The target was a GNAT family N-acetyltransferase from Actinomycetes.

Target sequence: MEPVEINAGTWYLRALRADDRVDDRPALADLGEHRADYVSALAAQWDSDALYSWAVCEPTTGELLAEVTLDPATRTVTTRARPGHEQAGQTGADAVQRFAAAMLG

Starting minibinder: DENRETLLTIIAYLVQAKRRGRTSFFDKLFDRFLDKAKEYGFSEEEVRELFKEAKENYDSEEEKFIVEEIQDEVLEEL

Predicted structure:
């Protein structure tokens, strides 16, 4: 499916990007994710409904603070937060769980 | 209750889909809303109250109009 954006109170959730205007790869490296094709692989997984993924973003800067993923087959939600941003990660994960309950359950 | 929260969440994504012109996603969500409202046994009056609550969540006149438009479409199909 096309990526869905989620508002989670203070936080904004969007698809991960690696383009001239927004590049999430430096923040992903902070999470230990270094594969050059990671963001394009996530986009393909959105399109195939194999895995959904969001950047939990600081609304002022647009910077990725945490990554949240959802496996739509199992409804498993996983989060990875940059150091000091665990609350943003958890708030984002809670929002994705509500999305999954409404849309998949 | 949980059923009510599910329907309100679907309404929120219906508004987003319509505002962004995501017609295929909107149609899928629309069918899901009708199926869930039927499954949960929501009356026409209860559906009207859901849309009234959903409308109160928006300050924008454009979004309020979108909520009303979706409500009219849903009630036509109930």
């Amino acid at each position: 499916m096309e990526p869905v954006e989620i508002n989670a109170g203070t936080w904004y959730l969007r698809a991960l990007r690696a383009d001239d205007r927004v590049d999430d790869r430096p923040a992903l490296a902070d999470l230990g994710e270094h594969r050059a094709d990671y963001v394009s692989a996530l986009a393909a997984q959105w399109d195939s409904d194999a895995l959904y993924s969001w950047a939990v973003c600081e609304p002022t800067t647009g910077e990725l603070l945490a990554e949240v993923t959802l496996d739509p087959a199992t409804r498993t939600v996983t989060t990875r937060a940059r150091p000091g941003h665990e609350q943003a990660g958890q708030t984002g994960a809670d929002a994705v769980q509500r999305f999954a309950a409404a849309m998949l359950g | 209750d949980e059923n009510r929260e599910t329907l309100l969440t679907i309404i929120a994504y219906l508004v987003q889909a319509k505002r962004r012109g995501r017609t295929s996603f909107f149609d899928k969500l629309f069918d899901r809303f009708l199926d869930k409202a039927k499954e949960y046994g929501f009356s026409e009056e209860e559906v009207r109250e859901l849309f009234k609550e959903a409308k109160e969540n928006y300050d924008s006149e454009e979004e309020k109009f979108i909520v009303e438009e979706i409500q009219d479409e849903v009630l036509e199909e109930l």

Every structure and binding outcome we will discuss was predicted by computer, and none was measured.

## Design 1: Lys36 to His

We begin in the binder's second helix, where changing Lys36 to His was predicted to impair binding. Neither version could be placed reliably on the target, so there were no contacts to explain why. The starting design remained the baseline.

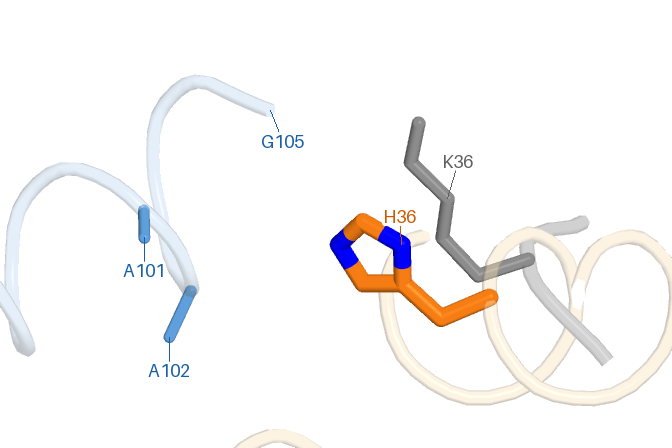
Binder Lys36 to His, with the old side chain in gray, the new one in orange, and target Ala101, Ala102 and Gly105 in blue. Each close-up shows one of several predicted models, with close polar atoms joined by dashes; a bond that most other predictions lack is treated as absent in the text.

## Design 2: Arg22 to Asn, Phe25 to Tyr

Next came Arg22 to Asn in a binder loop and Phe25 to Tyr in the second helix, together a predicted loss. The binder's position was still uncertain, leaving the cause unknown, and neither change was kept.

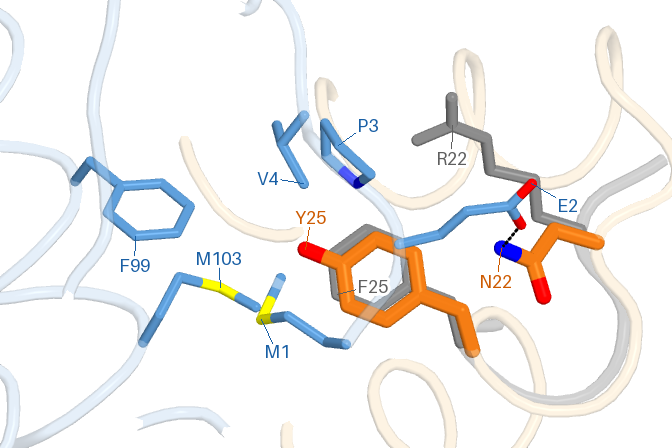
Binder Arg22 to Asn and Phe25 to Tyr, with target Met1 through Val4, Phe99 and Met103.

## Design 3: Thr6 to Asn

Changing Thr6 to Asn, in the binder's first helix, was expected to enhance affinity greatly. The binder now took up a well-defined position, with Asn6 hydrogen bonding to target Arg98 and resting against target Ala102. A short amide plausibly suited this spot on the target's helix, though we had no reliable threonine contacts for comparison. This became the baseline.

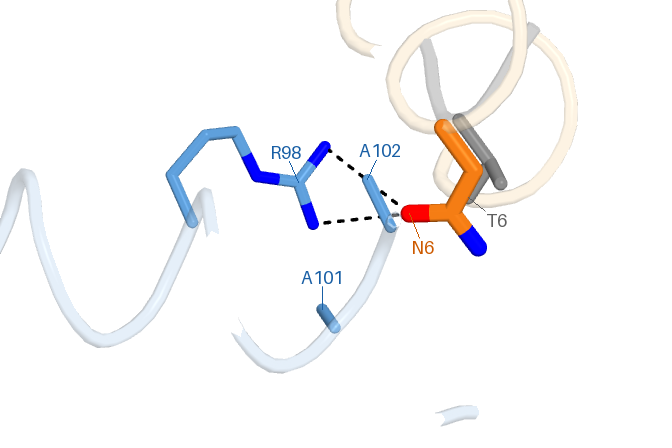
Binder Thr6 to Asn, with target Arg98, Ala101 and Ala102.

## Design 4: Arg20 to Gln, Arg22 to Leu

Arg20 to Gln in the binder's first helix, paired with Arg22 to Leu, brought a large predicted loss. The arginines had formed salt bridges with target Glu5 and Glu2, respectively. Gln20 made no lasting contact, while Leu22 still touched Glu2 but lost the hydrogen bonds to the target backbone.

Elsewhere, binder Asn6 let go of target Arg98, and target Ala102 traded binder Asn6 and Thr9 for Tyr13 and Arg32. Losing the polar anchors may have let the binder shift. The baseline stood.

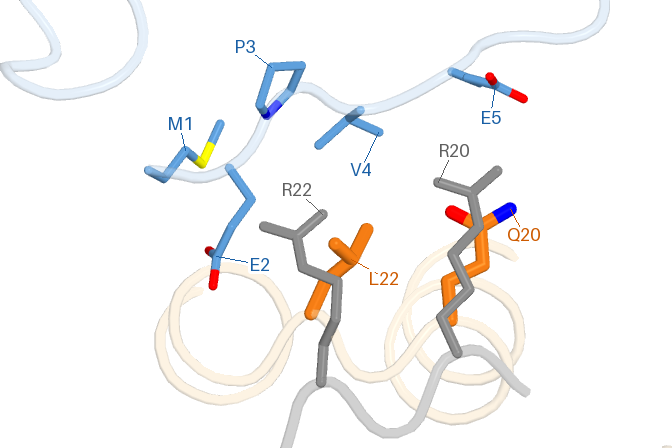
Binder Arg20 to Gln and Arg22 to Leu, with target Met1 through Glu5.

## Design 5: Glu5 to Gln, Asn6 to Glu

Changing the binder's own Glu5 to Gln, along with Asn6 to Glu, was predicted to impair binding severely. Binder Glu5 had only grazed target Arg98, whereas Asn6 had hydrogen bonded to it. You might expect a glutamate to suit that arginine, but no dependable arrangement emerged, and both changes were dropped.

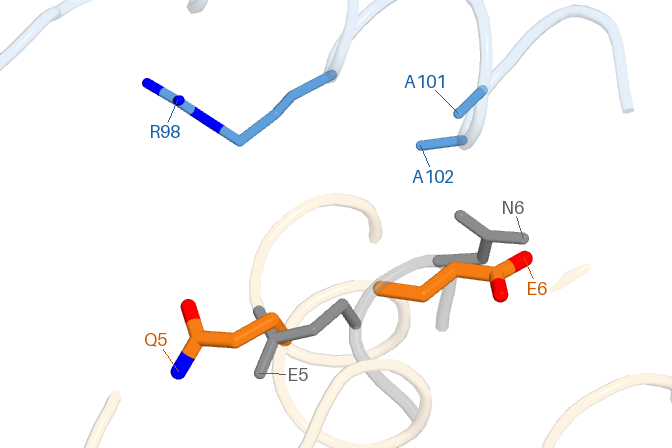
Binder Glu5 to Gln and Asn6 to Glu, with target Arg98, Ala101 and Ala102.

## Design 6: Asp1 to Ser

At the binder's amino terminus, Asp1 to Ser left predicted binding essentially unchanged. Neither residue engaged the target consistently, and the baseline kept its aspartate.

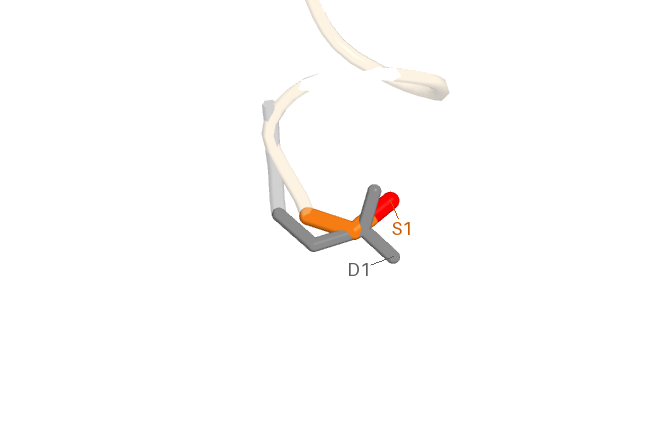
Binder Asp1 to Ser, with no target residue near enough to show.

## Design 7: Asn6 to Met

On its own, binder Asn6 to Met was expected to reduce affinity sharply. The complex became uncertain again. Methionine's long, nonpolar side chain could not readily replace the hydrogen bond to target Arg98. Since the threonine and glutamate versions also fared poorly, asparagine's particular length and geometry probably mattered beyond polarity alone. Asn6 stayed.

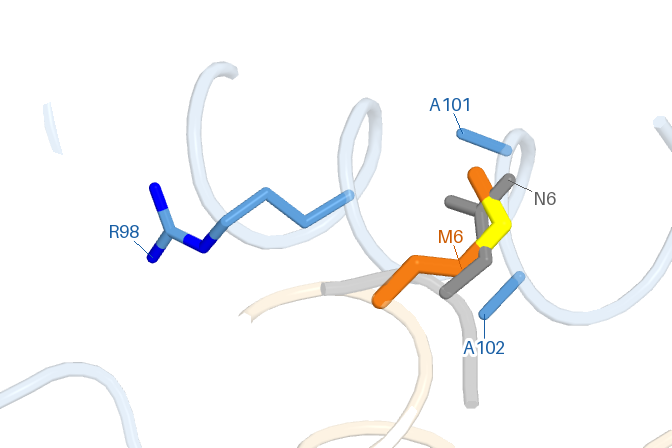
Binder Asn6 to Met, with target Arg98, Ala101 and Ala102.

## Design 8: Ile10 to Val, Tyr13 to Asn

Further along the binder's first helix, Ile10 to Val and Tyr13 to Asn gave a large predicted loss and were discarded. Ile10 had brushed target Ala102 and Met103, and Tyr13 had lain against target Val4 and Phe99. Shrinking both may have left too little to cover this hydrophobic patch, and the binder no longer docked convincingly.

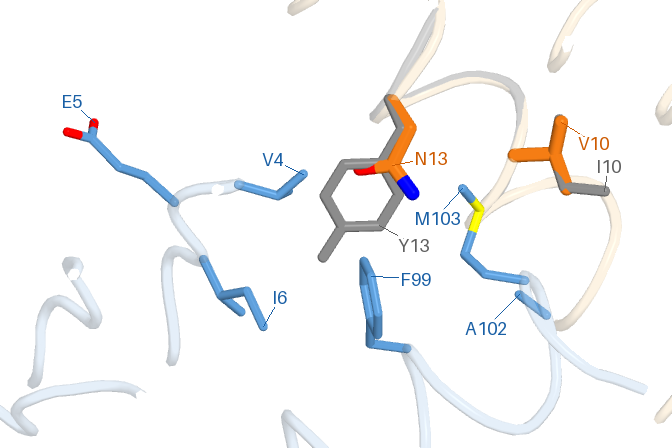
Binder Ile10 to Val and Tyr13 to Asn, overlaid on the baseline's pose, with target residues including Val4, Phe99, Ala102 and Met103.

## Design 9: Glu2 to Ala, Lys36 to Asn

Glu2 to Ala in the binder's first helix and Lys36 to Asn in its second were together predicted to impair binding heavily. Binder Glu2 had lightly touched target Arg98 and Ala101, while Lys36 had hydrogen bonded to the backbone of target Gly105. Asparagine might have been too short to reach, but with paired changes and no trustworthy placement, that remained a guess. Neither was kept.

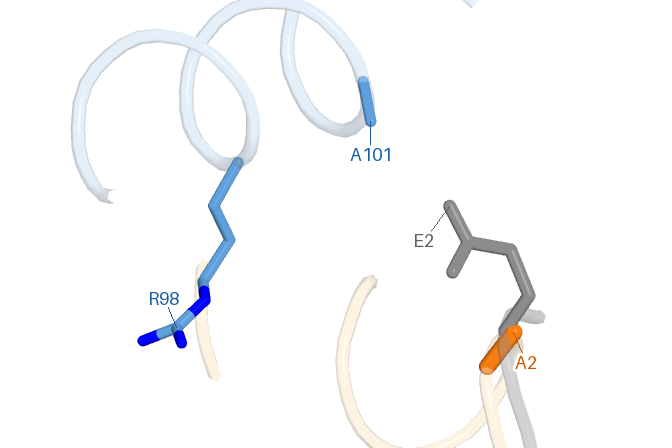
Binder Glu2 to Ala, with target Arg98 and Ala101.

## Design 10: Ala12 to Ser, Gln16 to Thr

Ala12 to Ser and Gln16 to Thr, both in the binder's first helix, produced a large predicted gain. Position 12 had no stable target contact either way. Gln16 had hydrogen bonded to the backbone of target Glu5, whereas Thr16 only skimmed target Glu5 and Asn7. Binder Arg22 also lost its backbone hydrogen bond and packing with target Glu2, and binder Phe25 left target Met1. So the contacts did not explain the gain. Both changes entered the baseline.

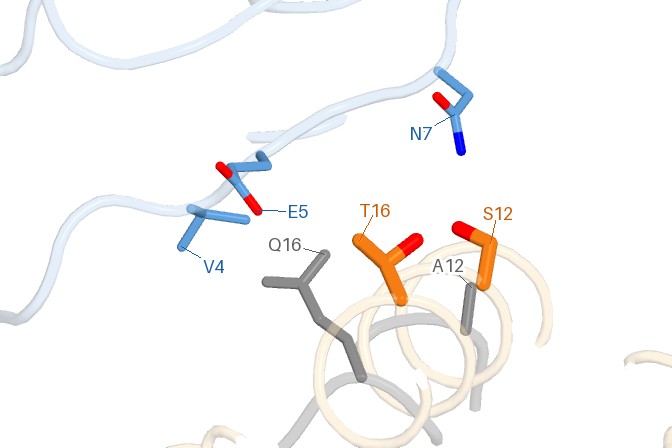
Binder Ala12 to Ser and Gln16 to Thr, with target Val4, Glu5 and Asn7.

## Design 11: Arg20 to Gln, Leu29 to Lys

Combining Arg20 to Gln with Leu29 to Lys, in the binder's second helix, was expected to reduce affinity greatly. Arg20 had made a salt bridge to target Glu5 and a hydrogen bond to target Tyr12, and Leu29 had leaned on target Met103. Removing the charge pair or putting a charge beside methionine could have hurt, but the variant's position was too uncertain to tell. The baseline held.

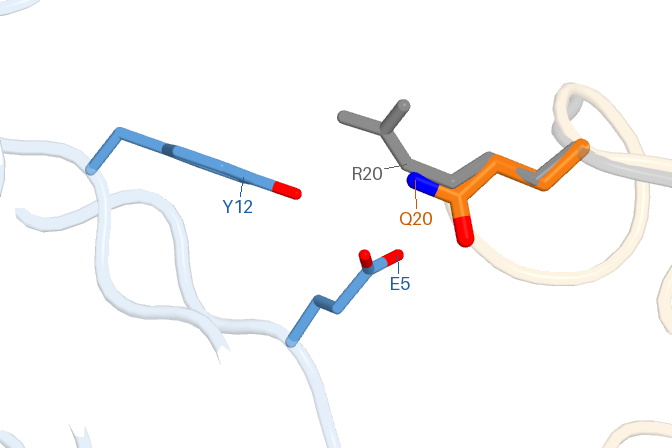
Binder Arg20 to Gln, overlaid on the baseline's pose, with target Glu5 and Tyr12.

## Design 12: Arg20 to Ala, Arg22 to Gln

With binder Arg20 to Ala and Arg22 to Gln, the predicted loss was large. Neither replacement held on to the target. Gone were Arg20's links to target Glu5 and Tyr12, along with Arg22's salt bridge to target Glu2 and hydrogen bond to the backbone of target Pro3. This acidic stretch apparently needed polar partners that could reach it, and both arginines stayed.

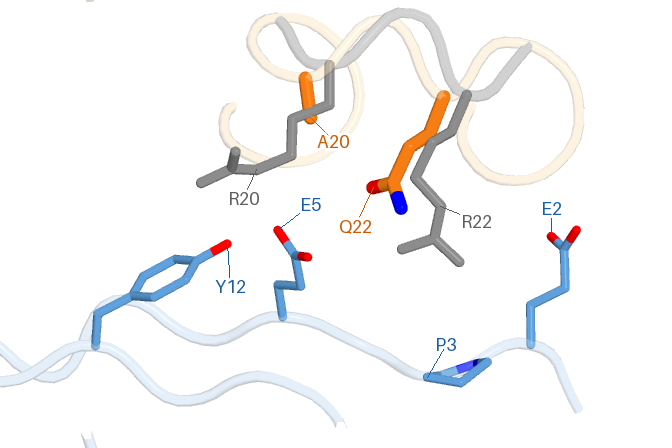
Binder Arg20 to Ala and Arg22 to Gln, with target Glu2, Pro3, Glu5 and Tyr12.

## Design 13: Tyr13 to Trp

Now consider binder Tyr13 to Trp, which was predicted to impair binding severely. The tyrosine had nestled among target Val4, Ile6, Phe99 and Met103, and with tryptophan no reliable complex formed. Perhaps the larger ring system did not fit the space. The change was set aside.

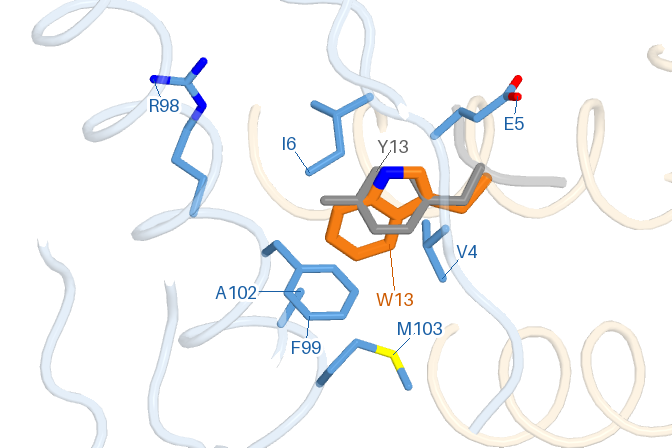
Binder Tyr13 to Trp, with target residues including Val4, Ile6, Phe99 and Met103.

## Design 14: Arg22 to Gln

By itself, binder Arg22 to Gln was expected to reduce affinity, and it was not kept. Shorter and uncharged, glutamine lost both the salt bridge to target Glu2 and the hydrogen bond to target Pro3's backbone. The penalty was smaller than in Design 12, suggesting that Arg20 to Ala had added to the damage there.

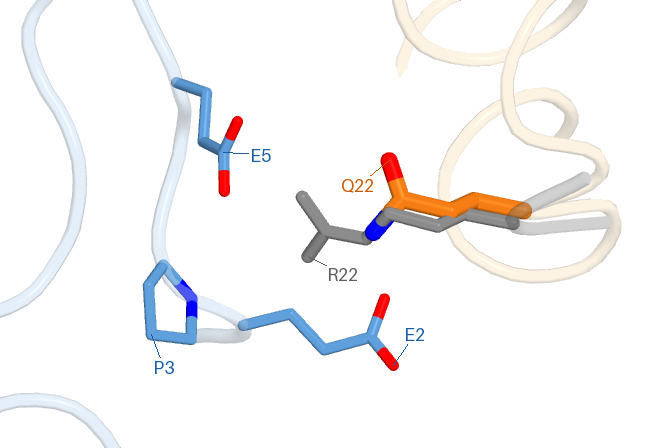
Binder Arg22 to Gln, with target Glu2, Pro3 and Glu5.

## Design 15: Arg20 to Asn

Binder Arg20 to Asn made little difference to predicted binding. The salt bridge disappeared, but Asn20 hydrogen bonded to target Glu5 and Tyr12, and binder Thr16 settled against that same glutamate. Positive charge therefore seemed dispensable here, provided polar contacts survived. The baseline retained Arg20.

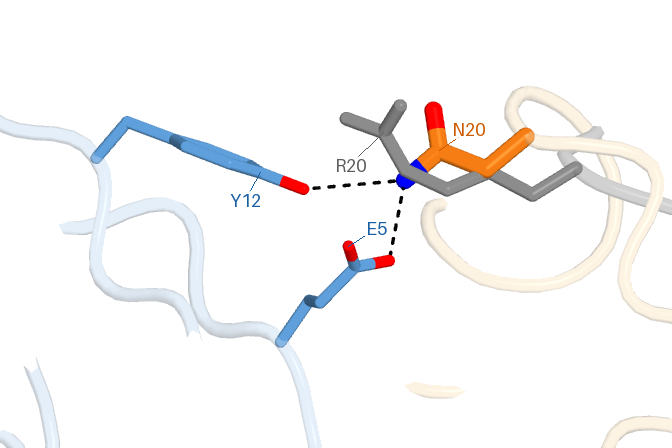
Binder Arg20 to Asn, with target Glu5 and Tyr12.

## Design 16: Tyr13 to Asn

Binder Tyr13 to Asn, this time alone, caused a large predicted loss and left the binder without a clear placement. A small polar amide presumably could not replace the ring against target Val4, Ile6, Phe99 and Met103. This change alone could thus have accounted for Design 8. Tyr13 remained.

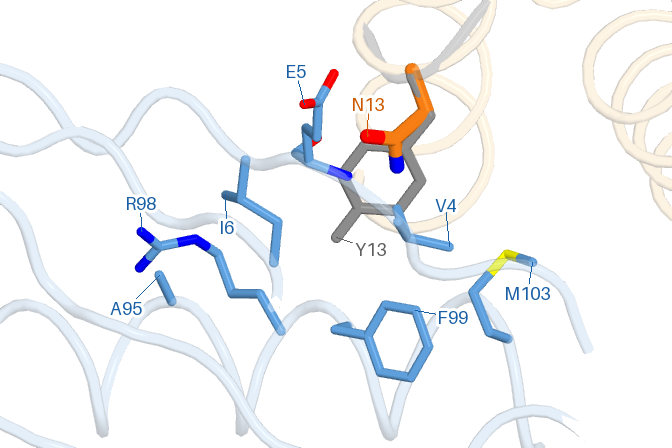
Binder Tyr13 to Asn, overlaid on the baseline's pose, with target residues including Val4, Ile6, Phe99 and Met103.

## Design 17: Phe30 to Lys

In the binder's second helix, Phe30 to Lys was predicted to improve binding, and it joined the baseline. Neither residue had a persistent target contact, so the effect was probably indirect. Binder Ile10 now pressed against target Met103, while target Glu5 gained packing from binder Thr16 and a salt bridge from binder Arg22. Meanwhile, binder Leu29 left Met103, and binder Arg32 lost its hydrogen bond to the backbone of target Ala102.

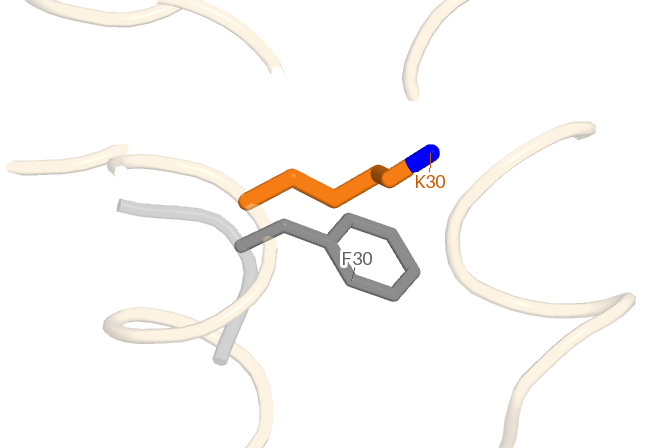
Binder Phe30 to Lys, with no target residue near enough to show.

## What the predictions favored

Design 17 was the best overall, a large predicted gain over the start with a confidently modelled interface. It carried Thr6 to Asn, Ala12 to Ser, Gln16 to Thr and Phe30 to Lys.

Final sequence: DENRENLLTIISYLVTAKRRGRTSFFDKLKDRFLDKAKEYGFSEEEVRELFKEAKENYDSEEEKFIVEEIQDEVLEEL

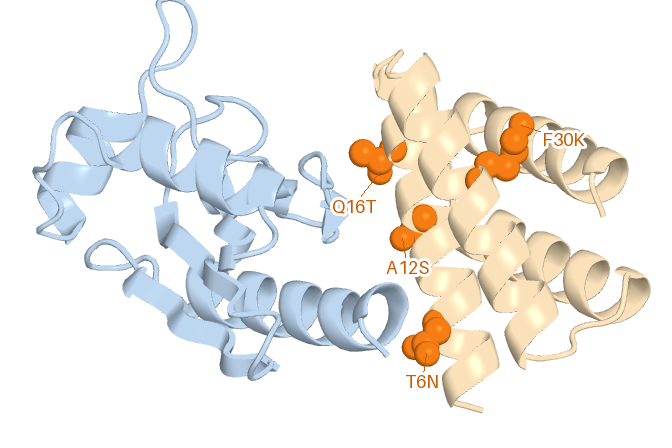
The final complex, with the target in pale blue, the binder in pale orange and side chains that differ from the start as orange spheres.

So what did this target want? At the center, the predictions favored tyrosine at binder position 13, against target Val4, Ile6, Phe99 and Met103. Beside target Ala102, they favored asparagine at binder position 6, which ended up hydrogen bonding to the backbone of target Ala101. Along the target's acidic amino-terminal stretch, they favored arginine at binder position 22, and arginine or asparagine at 20 to engage target Glu5 and Tyr12.

Binder Thr9, Ile10, Thr16 and Phe25 added packing, binder Lys28 paired with target Glu2, and binder Arg32 and Lys36 reached the backbone at the target's carboxyl end, though their individual contributions were not established. Binder Ser12 and Thr16 were favored as a pair, and Lys30 without direct contact.

The predictions argued against methionine or threonine at binder position 6, a bulkier ring or small amide at 13, glutamine at 22, and removing the polar contacts of 20 and 22 together.